Editing an antibody Fv against a DUF370 domain-containing protein

The target was a DUF370 domain-containing protein from Eubacteriales.

Target sequence: MYVHIGQDYMLPVRDIVSVFDLDTATWSKHTRSLIARLSDEGRVVTACEDLPKSAVLCDGALGEILYISQLSPAVLARRIQNGTTGL

Starting Fv, with the heavy chain (HC) and light chain (LC) each numbered sequentially: VH: QVQLQESGPGLVKPSETLSLTCTVSGGSVSSNHWSWIRQPPGKGLEWIGYILLDGNTNYNPSLKSRVTISVDTAKNQFSLNLNSVTAADTAVYYCARLRVELDLDSGLIETFDVWGQGTPVTVSS VL: DIVMTQSPLSLPVTPGEPASMSCRSSQSLVLSNGQIYLDWYLQKPGQSPQLLIYLASIRASGVSDRFSGSGSGTNFTLKISRVEAEDVGVYYCMQALQEPFTFGPGTKVDIK

This is the structural model for those sequences.
Amino acid sequence: MYVHIGQDYMLPVRDIVSVFDLDTATWSKHTRSLIARLSDEGRVVTACEDLPKSAVLCDGALGEILYISQLSPAVLARRIQNGTTGL
Amino acid sequence: QVQLQESGPGLVKPSETLSLTCTVSGGSVSSNHWSWIRQPPGKGLEWIGYILLDGNTNYNPSLKSRVTISVDTAKNQFSLNLNSVTAADTAVYYCARLRVELDLDSGLIETFDVWGQGTPVTVSS
Amino acid sequence: DIVMTQSPLSLPVTPGEPASMSCRSSQSLVLSNGQIYLDWYLQKPGQSPQLLIYLASIRASGVSDRFSGSGSGTNFTLKISRVEAEDVGVYYCMQALQEPFTFGPGTKVDIK
């Protein structure tokens, strides 16, 4: 089962570890450290043509990748929950 | 420290394929995003395309029909193929790392932060 | 494609004095959140380009604080507060808002 996150990116739902809300004004030290590490390791991919709203952490065959999406966490959660993989 | 070195023929005949490789040291080719950029003699820089760590590619529309960028993980290299070259493809060719970062204070950052030395290529009959 | 232009194309400078150069884009490089997708690169004689400034105004690691970037919308400026001999080269602006990434024609900085 896959979820569309913007542009031509379809992510396997089973690989999704976390979805971060980029509109949040404050961040835990753990989240800041994670995102900083992923940036330092070159693991960030943009799937966004407009204002970034969410960051989707995946951990699959290629390891950890942080995808930047213009879709809100609420929209992504609804797509995952409703199983809208093409219907 | 990631370091990049281009290699390939300096002379290519018109209508043939230009093939270049970039050898990555101090890092893994499969853990980064990579790009090719060229500079014709006496002119500015032209972005050719990139390959992301997940294998996704994007090419300059002006070159898209002729260009392929690929990765060889066994050799720790990435490559450029440019088909059907003409004199207009004469340039210095650079490989570079495309750096994508999310800084929670500064936002999304996209830069070319590491470059190879450059390799001159002449297309001549 | 977003067209980038630069002026002047040639900038003779005197060591110790300030220098300024301009970059213009054919459309706004500013996203609705205020982020500005404009980078500056320096290519010293006989070398490959190196990143100086990103997001219009943020200096890359290791870049002297003599360099500063500014601007918004379609107009951008790079300033050198006190020119040194090592600053000689061609300065390129680049837009990173949309693909294809496009560079300006460059401003060549030379000592008088």
């Amino acid at each position: 089962m896959y979820v569309h996150i913007g542009q031509d990116y379809m992510l396997p739902v089973r690989d999704i570890v976390s979805v971060f809300d980029l509109d949040t004004a404050t961040w835990s030290k753990h989240t800041r450290s994670l995102i900083a590490r992923l940036s330092d390791e070159g693991r960030v991919v943009t799937a966004c043509e407009d204002l970034p709203k969410s960051a989707v952490l995946c951990d699959g065959a290629l390891g950890e990748i942080l995808y930047i999406s213009q879709l809100s966490p609420a929209v992504l959660a609804r797509r995952i929950q409703n199983g809208t993989t093409g219907l | 420290q990631v370091q990049l070195q281009e290699s390939g023929p300096g002379l290519v005949k018109p209508s043939e394929t230009l093939s270049l490789t970039c050898t990555v040291s101090g890092g893994s080719v499969s853990s980064n995003h990579w790009s090719w950029i060229r500079q014709p003699p006496g002119k500015g820089l032209e972005w050719i395309g990139y390959i992301l760590l997940d294998g996704n590619t994007n090419y300059n529309p002006s070159l898209k029909s002729r260009v392929t960028i690929s990765v060889d993980t066994a050799k720790n290299q990435f490559s450029l193929n440019l088909n059907s070259v003409t004199a207009a493809d004469t340039a210095v060719y650079y490989c570079a790392r495309l750096r994508v970062e999310l800084d929670l204070d500064s936002g999304l950052i996209e830069t070319f932060d590491v470059w190879g030395q450059g390799t001159p290529v002449t297309v001549s009959s | 494609d977003i067209v980038m232009t630069q002026s002047p194309l040639s900038l003779p400078v005197t060591p110790g004095e300030p220098a300024s150069m301009s970059c213009r884009s054919s459309q706004s490089l500013v996203l609705s959140n205020g982020q500005i997708y404009l980078d500056w690169y320096l290519q010293k004689p006989g070398q490959s380009p190196q990143l100086l400034i990103y997001l219009a105004s943020i200096r890359a690691s290791g870049v002297s604080d003599r360099f500063s970037g500014s601007g918004s919308g379609t107009n951008f400026t790079l300033k050198i507060s006190r020119v040194e001999a090592e600053d000689v080269g061609v300065y390129y602006c680049m837009q990173a808002l949309q693909e294809p990434f496009t560079f300006g024609p460059g401003t060549k900085v030379d000592i008088k």

The structures and binding effects described here, however plausible, were computed rather than measured.

1. LC S32Y, in CDR-L1, yielded a candidate predicted to grip the target less firmly than the running best, at this point the starting design. The serine had only grazed target L51, whereas the tyrosine rested against it. HC L102 also gained contact with target L22, but HC N56 lost its hydrogen bond to target Y9. That loss may have outweighed the added nonpolar contact, and the edit was dropped.

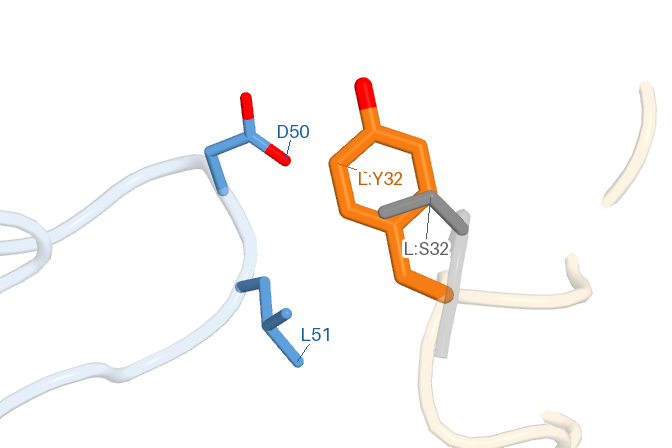
LC S32Y beside target D50 and L51, with the old side chain in gray, the new one in orange and target residues in blue. Each close-up shows one of several predicted models, with close polar atoms joined by dashes; the text counts only contacts that most of the models share.

2. Relative to the running best, LC L97R in CDR-L3 was predicted to bind better. The leucine had made no lasting contact, but the arginine hydrogen-bonded to the backbone of target E49, and LC L31 settled against target L51. A long, positively charged hydrogen-bond donor plausibly suited this loop, which carries the acidic E49 and D50. The edit was carried forward.

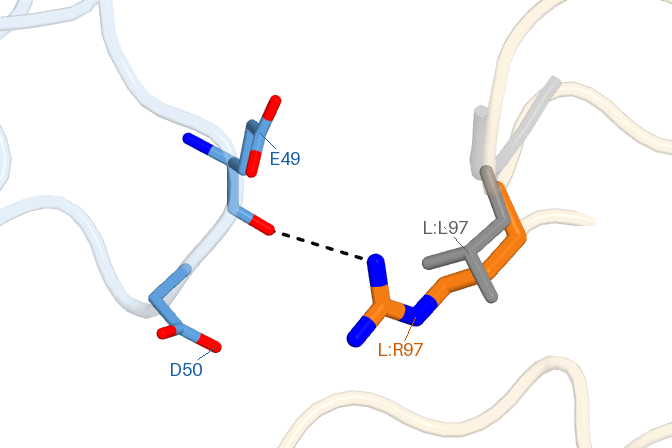
LC L97R with target E49 and D50.

3. When HC D54S was applied in CDR-H2, the modelled binding weakened. The aspartate had lightly brushed target Y9, V45, L62, I65 and Y67, and the shorter serine no longer reached V45 or I65. Elsewhere, HC R99 lost its hydrogen bond to the backbone of target D40. Even a loosely touching residue may help position its neighbours, though these small changes did not establish a cause. The aspartate stayed.

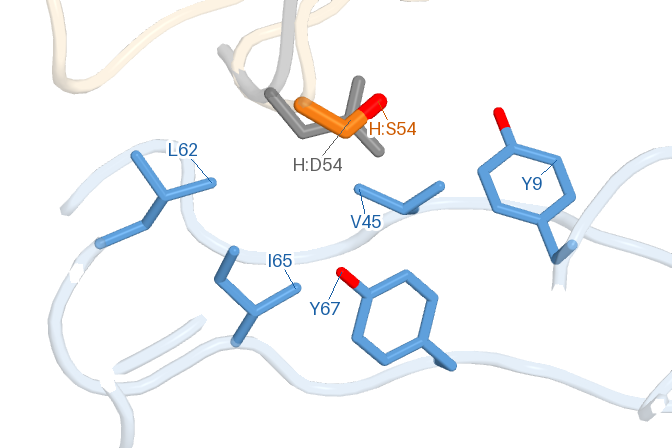
HC D54S with target Y9, V45, L62, I65 and Y67.

4. HC L104S, in CDR-H3, appeared to have little effect on predicted binding. The leucine had lain against target W27, R32 and I35, while the serine hydrogen-bonded to R32 instead. The salt bridge from HC D105 to R32 disappeared, as did the contact between LC L31 and target L51, but LC S32 gained hydrogen bonds to target D50. The polar gains may have roughly balanced the losses, and the running best was unchanged.

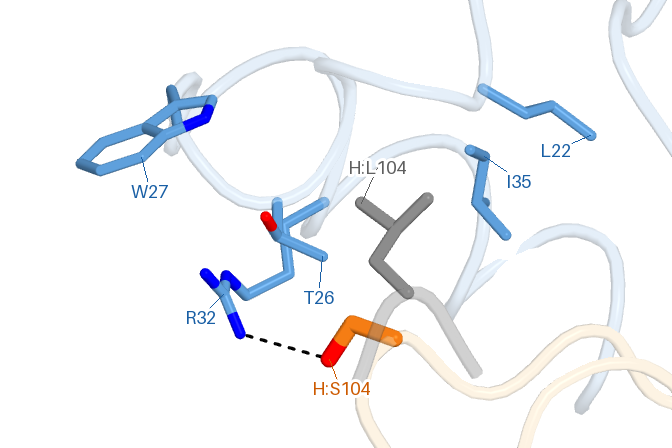
HC L104S with target L22, T26, W27, R32 and I35.

5. LC L31A, in CDR-L1, gave a candidate expected to hold the target less firmly than the running best. The leucine had nestled against target D50 and L51, but the alanine kept no stable contact. LC R97 also lost its hydrogen bond to the backbone of target E49, although HC L53 gained contact with target V45. A methyl group was probably too short to support the light chain's hold on this loop, so the edit was set aside.

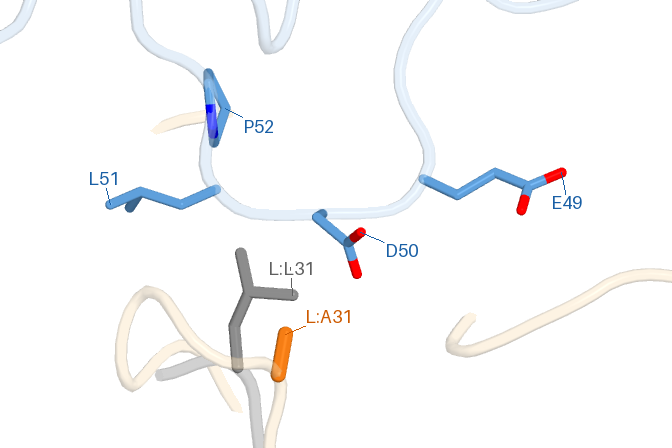
LC L31A with target E49, D50, L51 and P52.

6. Relative to the running best, LC L31F probably bound worse, according to the prediction. The phenylalanine lay against target E49 and D50 rather than D50 and L51. LC S32 gained hydrogen bonds to D50 and the L51 backbone, but LC N33 left L51 and LC R97 again lost its bond to E49. The larger ring seemed to rearrange the contacts around the loop, and it was not kept.

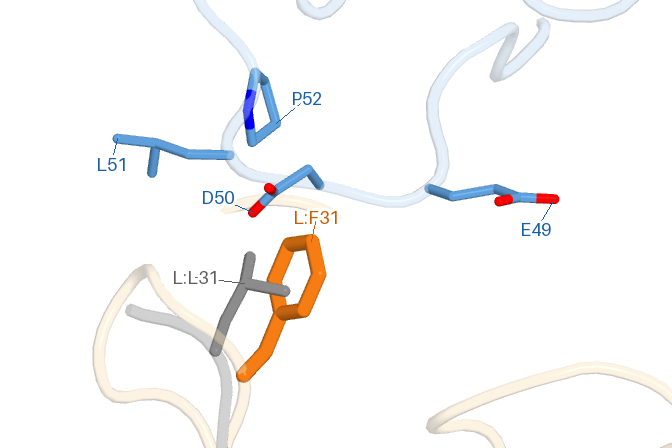
LC L31F with target E49, D50, L51 and P52.

7. With LC L31H applied, binding was expected to weaken. The histidine retained target D50 but not L51. HC L53 gained contact with target V45, while LC N33 lost L51 and LC R97 lost its bond to E49. Small, aromatic and polar replacements had now all given up both this position's contact with L51 and the arginine's hydrogen bond. Leucine's branched shape seemed best able to accommodate the two together, and it remained.

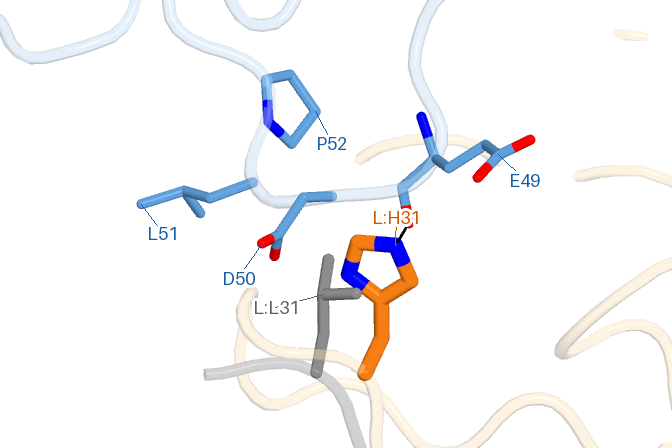
LC L31H with target E49, D50, L51 and P52.

8. HC R99Y, in CDR-H3, appeared to impair predicted binding severely. The arginine had formed a salt bridge with target D40 and hydrogen bonds to the backbone of S39 and D40, at the end of a helix. The tyrosine candidate could not be placed reliably on the target, so its contacts were unknown. Tyrosine lacks arginine's charge and flexible reach, and the edit probably removed an anchor. It was discarded.

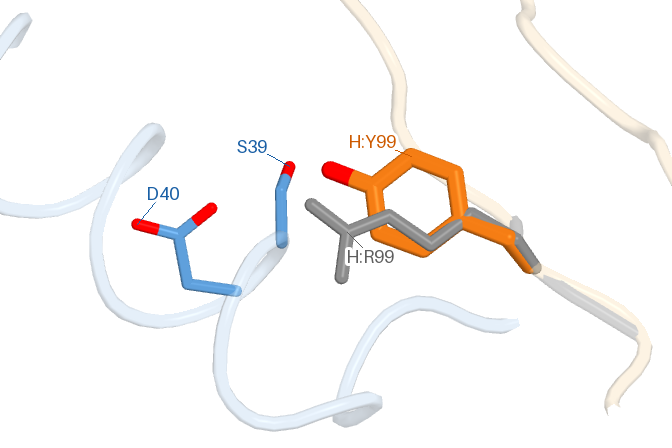
HC R99Y, laid onto the earlier design's pose, with target S39 and D40.

9. HC L104I yielded a candidate predicted to grip the target about as firmly as the running best. The isoleucine kept the leucine's contacts with target W27 and R32 but not I35. HC L102 gained contact with W27, and the salt bridge between HC D105 and R32 was lost. Two similarly sized nonpolar side chains seemed to serve about equally well here, and the leucine was retained.

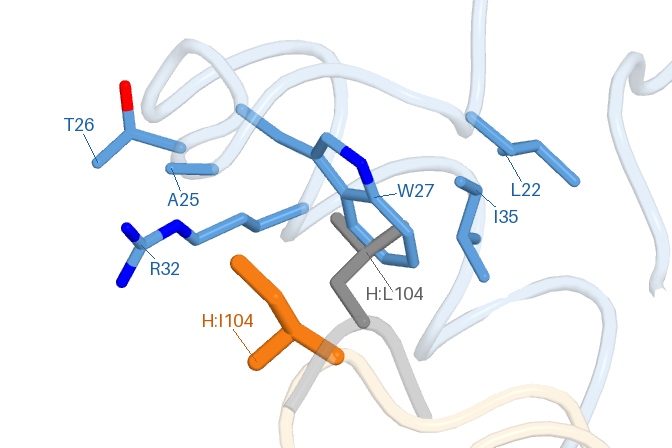
HC L104I with target L22, A25, T26, W27, R32 and I35.

10. Compared with the running best, LC E99K in CDR-L3 was predicted to bind better. The glutamate had made no consistent contact, and the lysine only skimmed target T46, while HC L53 gained contact with target V45. These modest changes hardly explained the result. One possibility was that replacing a negative charge with a positive one suited the nearby acidic loop containing target E49 and D50. The edit joined LC L97R in the running best.

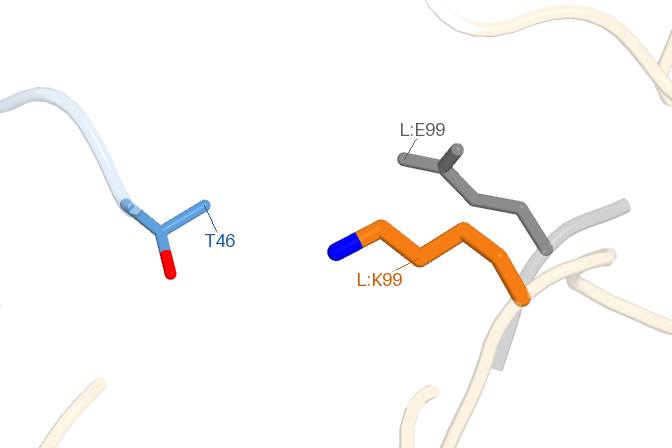
LC E99K with target T46.

11. When HC L52F was introduced in CDR-H2, the computed binding strengthened. The leucine had only grazed target Y9, V45 and T46, whereas the phenylalanine sat against V45 and I65, both nonpolar strand residues. HC L53 gave up those same contacts. In CDR-H1, HC H33 traded its hydrogen bond to the target V44 backbone for contact with V45, HC S31 bonded to the backbone of target E41, and HC N32 formed a backbone-to-backbone hydrogen bond with target G42. The ring probably covered the hydrophobic patch better and let CDR-H1 settle along the adjoining loop. The edit was carried forward.

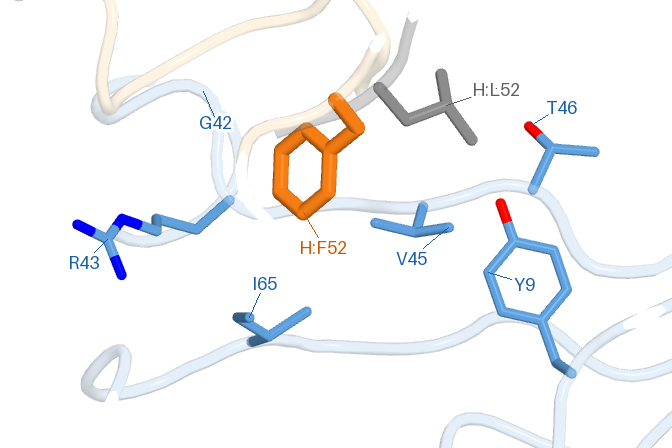
HC L52F with target Y9, G42, R43, V45, T46 and I65.

12. LC Q98K, in CDR-L3, seemed to leave predicted binding about the same. Neither glutamine nor lysine made lasting contact with the target, and nothing else changed at the interface. Although both neighbouring positions had benefited from basic residues, extra positive charge was evidently not useful everywhere in this loop. The edit was not adopted.

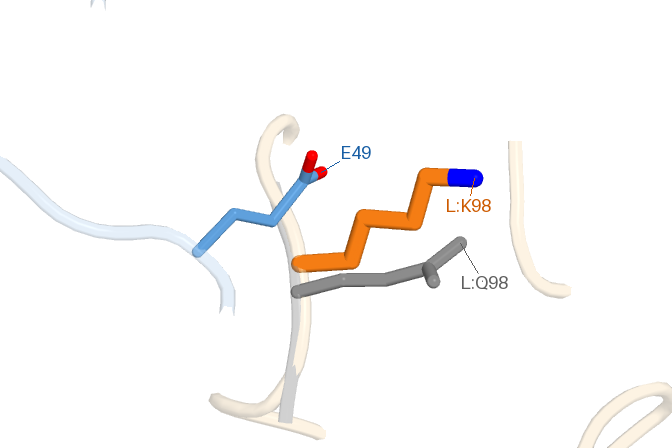
LC Q98K with target E49.

13. HC E101I, in CDR-H3, produced a candidate expected to hold the target about as firmly as the running best. Glutamate and isoleucine both rested against target S39, and no other contacts changed. This suggested that the contact did not depend on charge. The glutamate stayed.

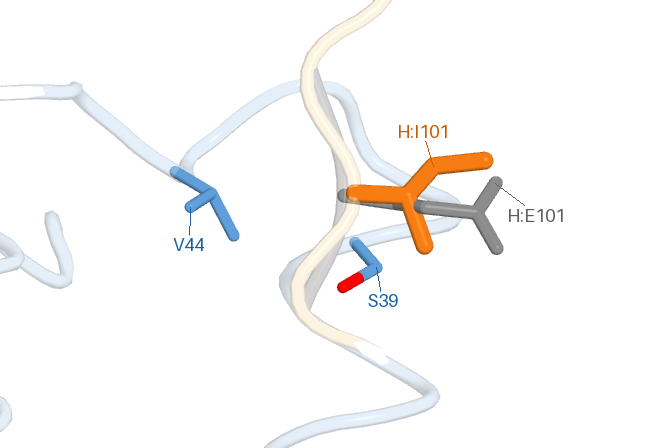
HC E101I with target S39 and V44.

14. Relative to the running best, HC L102D in CDR-H3 was predicted to bind worse. Like the leucine, the aspartate touched target I35 and I68 and kept a backbone hydrogen bond to S39. However, CDR-H1 lost its bonds to target E41 and G42, and HC H33 returned from V45 to the V44 backbone. HC F52 gained contact with target Y9, and HC E110 with T46. Placing a carboxylate between isoleucines probably cost it water without supplying a compensating charge, so similar contacts concealed poorer chemistry. The edit was dropped.

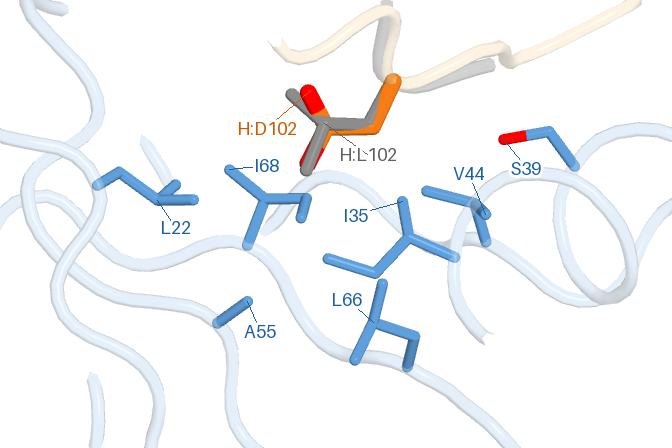
HC L102D with target L22, I35, S39, V44, A55, L66 and I68.

15. When HC L104I was applied again, now alongside LC E99K and HC L52F, the modelled binding persisted essentially unchanged. The isoleucine kept target W27 and R32 and exchanged I35 for T24. HC L102 gained contact with W27, HC L108 met target P52, and LC S32 hydrogen-bonded to target D50. The added contacts brought no clear benefit, again suggesting a tolerant position, and the leucine remained.

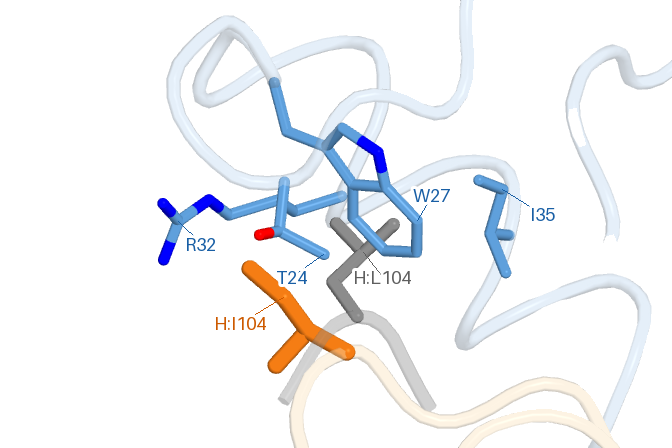
HC L104I with target T24, W27, R32 and I35.

The best design overall combined LC L97R, LC E99K and HC L52F. It had a confidently modelled interface and was predicted to bind far better than the starting Fv.

Final sequence: VH: QVQLQESGPGLVKPSETLSLTCTVSGGSVSSNHWSWIRQPPGKGLEWIGYIFLDGNTNYNPSLKSRVTISVDTAKNQFSLNLNSVTAADTAVYYCARLRVELDLDSGLIETFDVWGQGTPVTVSS VL: DIVMTQSPLSLPVTPGEPASMSCRSSQSLVLSNGQIYLDWYLQKPGQSPQLLIYLASIRASGVSDRFSGSGSGTNFTLKISRVEAEDVGVYYCMQARQKPFTFGPGTKVDIK

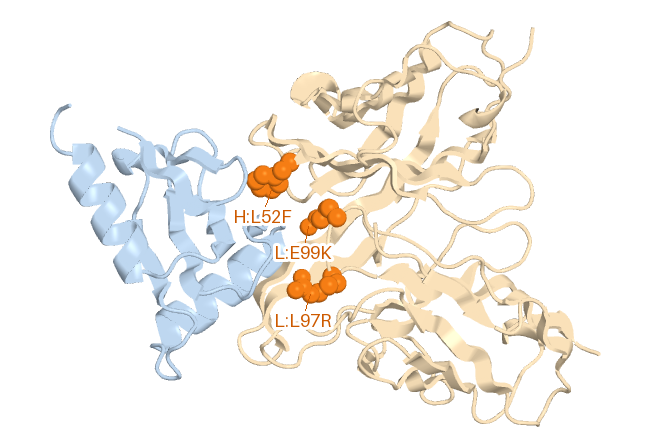
The whole final complex, with the target in pale blue, the binder in pale orange and the side chains that differ from the start as orange spheres.

For this target, the predictions favored arginine at HC 99 to pair with target D40, leucine at HC 102 against target I35 and I68, and phenylalanine at HC 52 over target V45 and I65. They also favored keeping HC D54, which hydrogen-bonded to target Y67 in the final model. Around the target's E49 to L51 loop, they preferred leucine at LC 31 and arginine at LC 97, with lysine at LC 99 nearby. HC 101, HC 104 and LC 98 tolerated the replacements tried but gained nothing clear from them. The predictions argued most strongly against replacing HC R99 with tyrosine. They also discouraged an acid at HC 102, serine at HC 54, tyrosine at LC 32, and either a much smaller side chain or a ring at LC 31.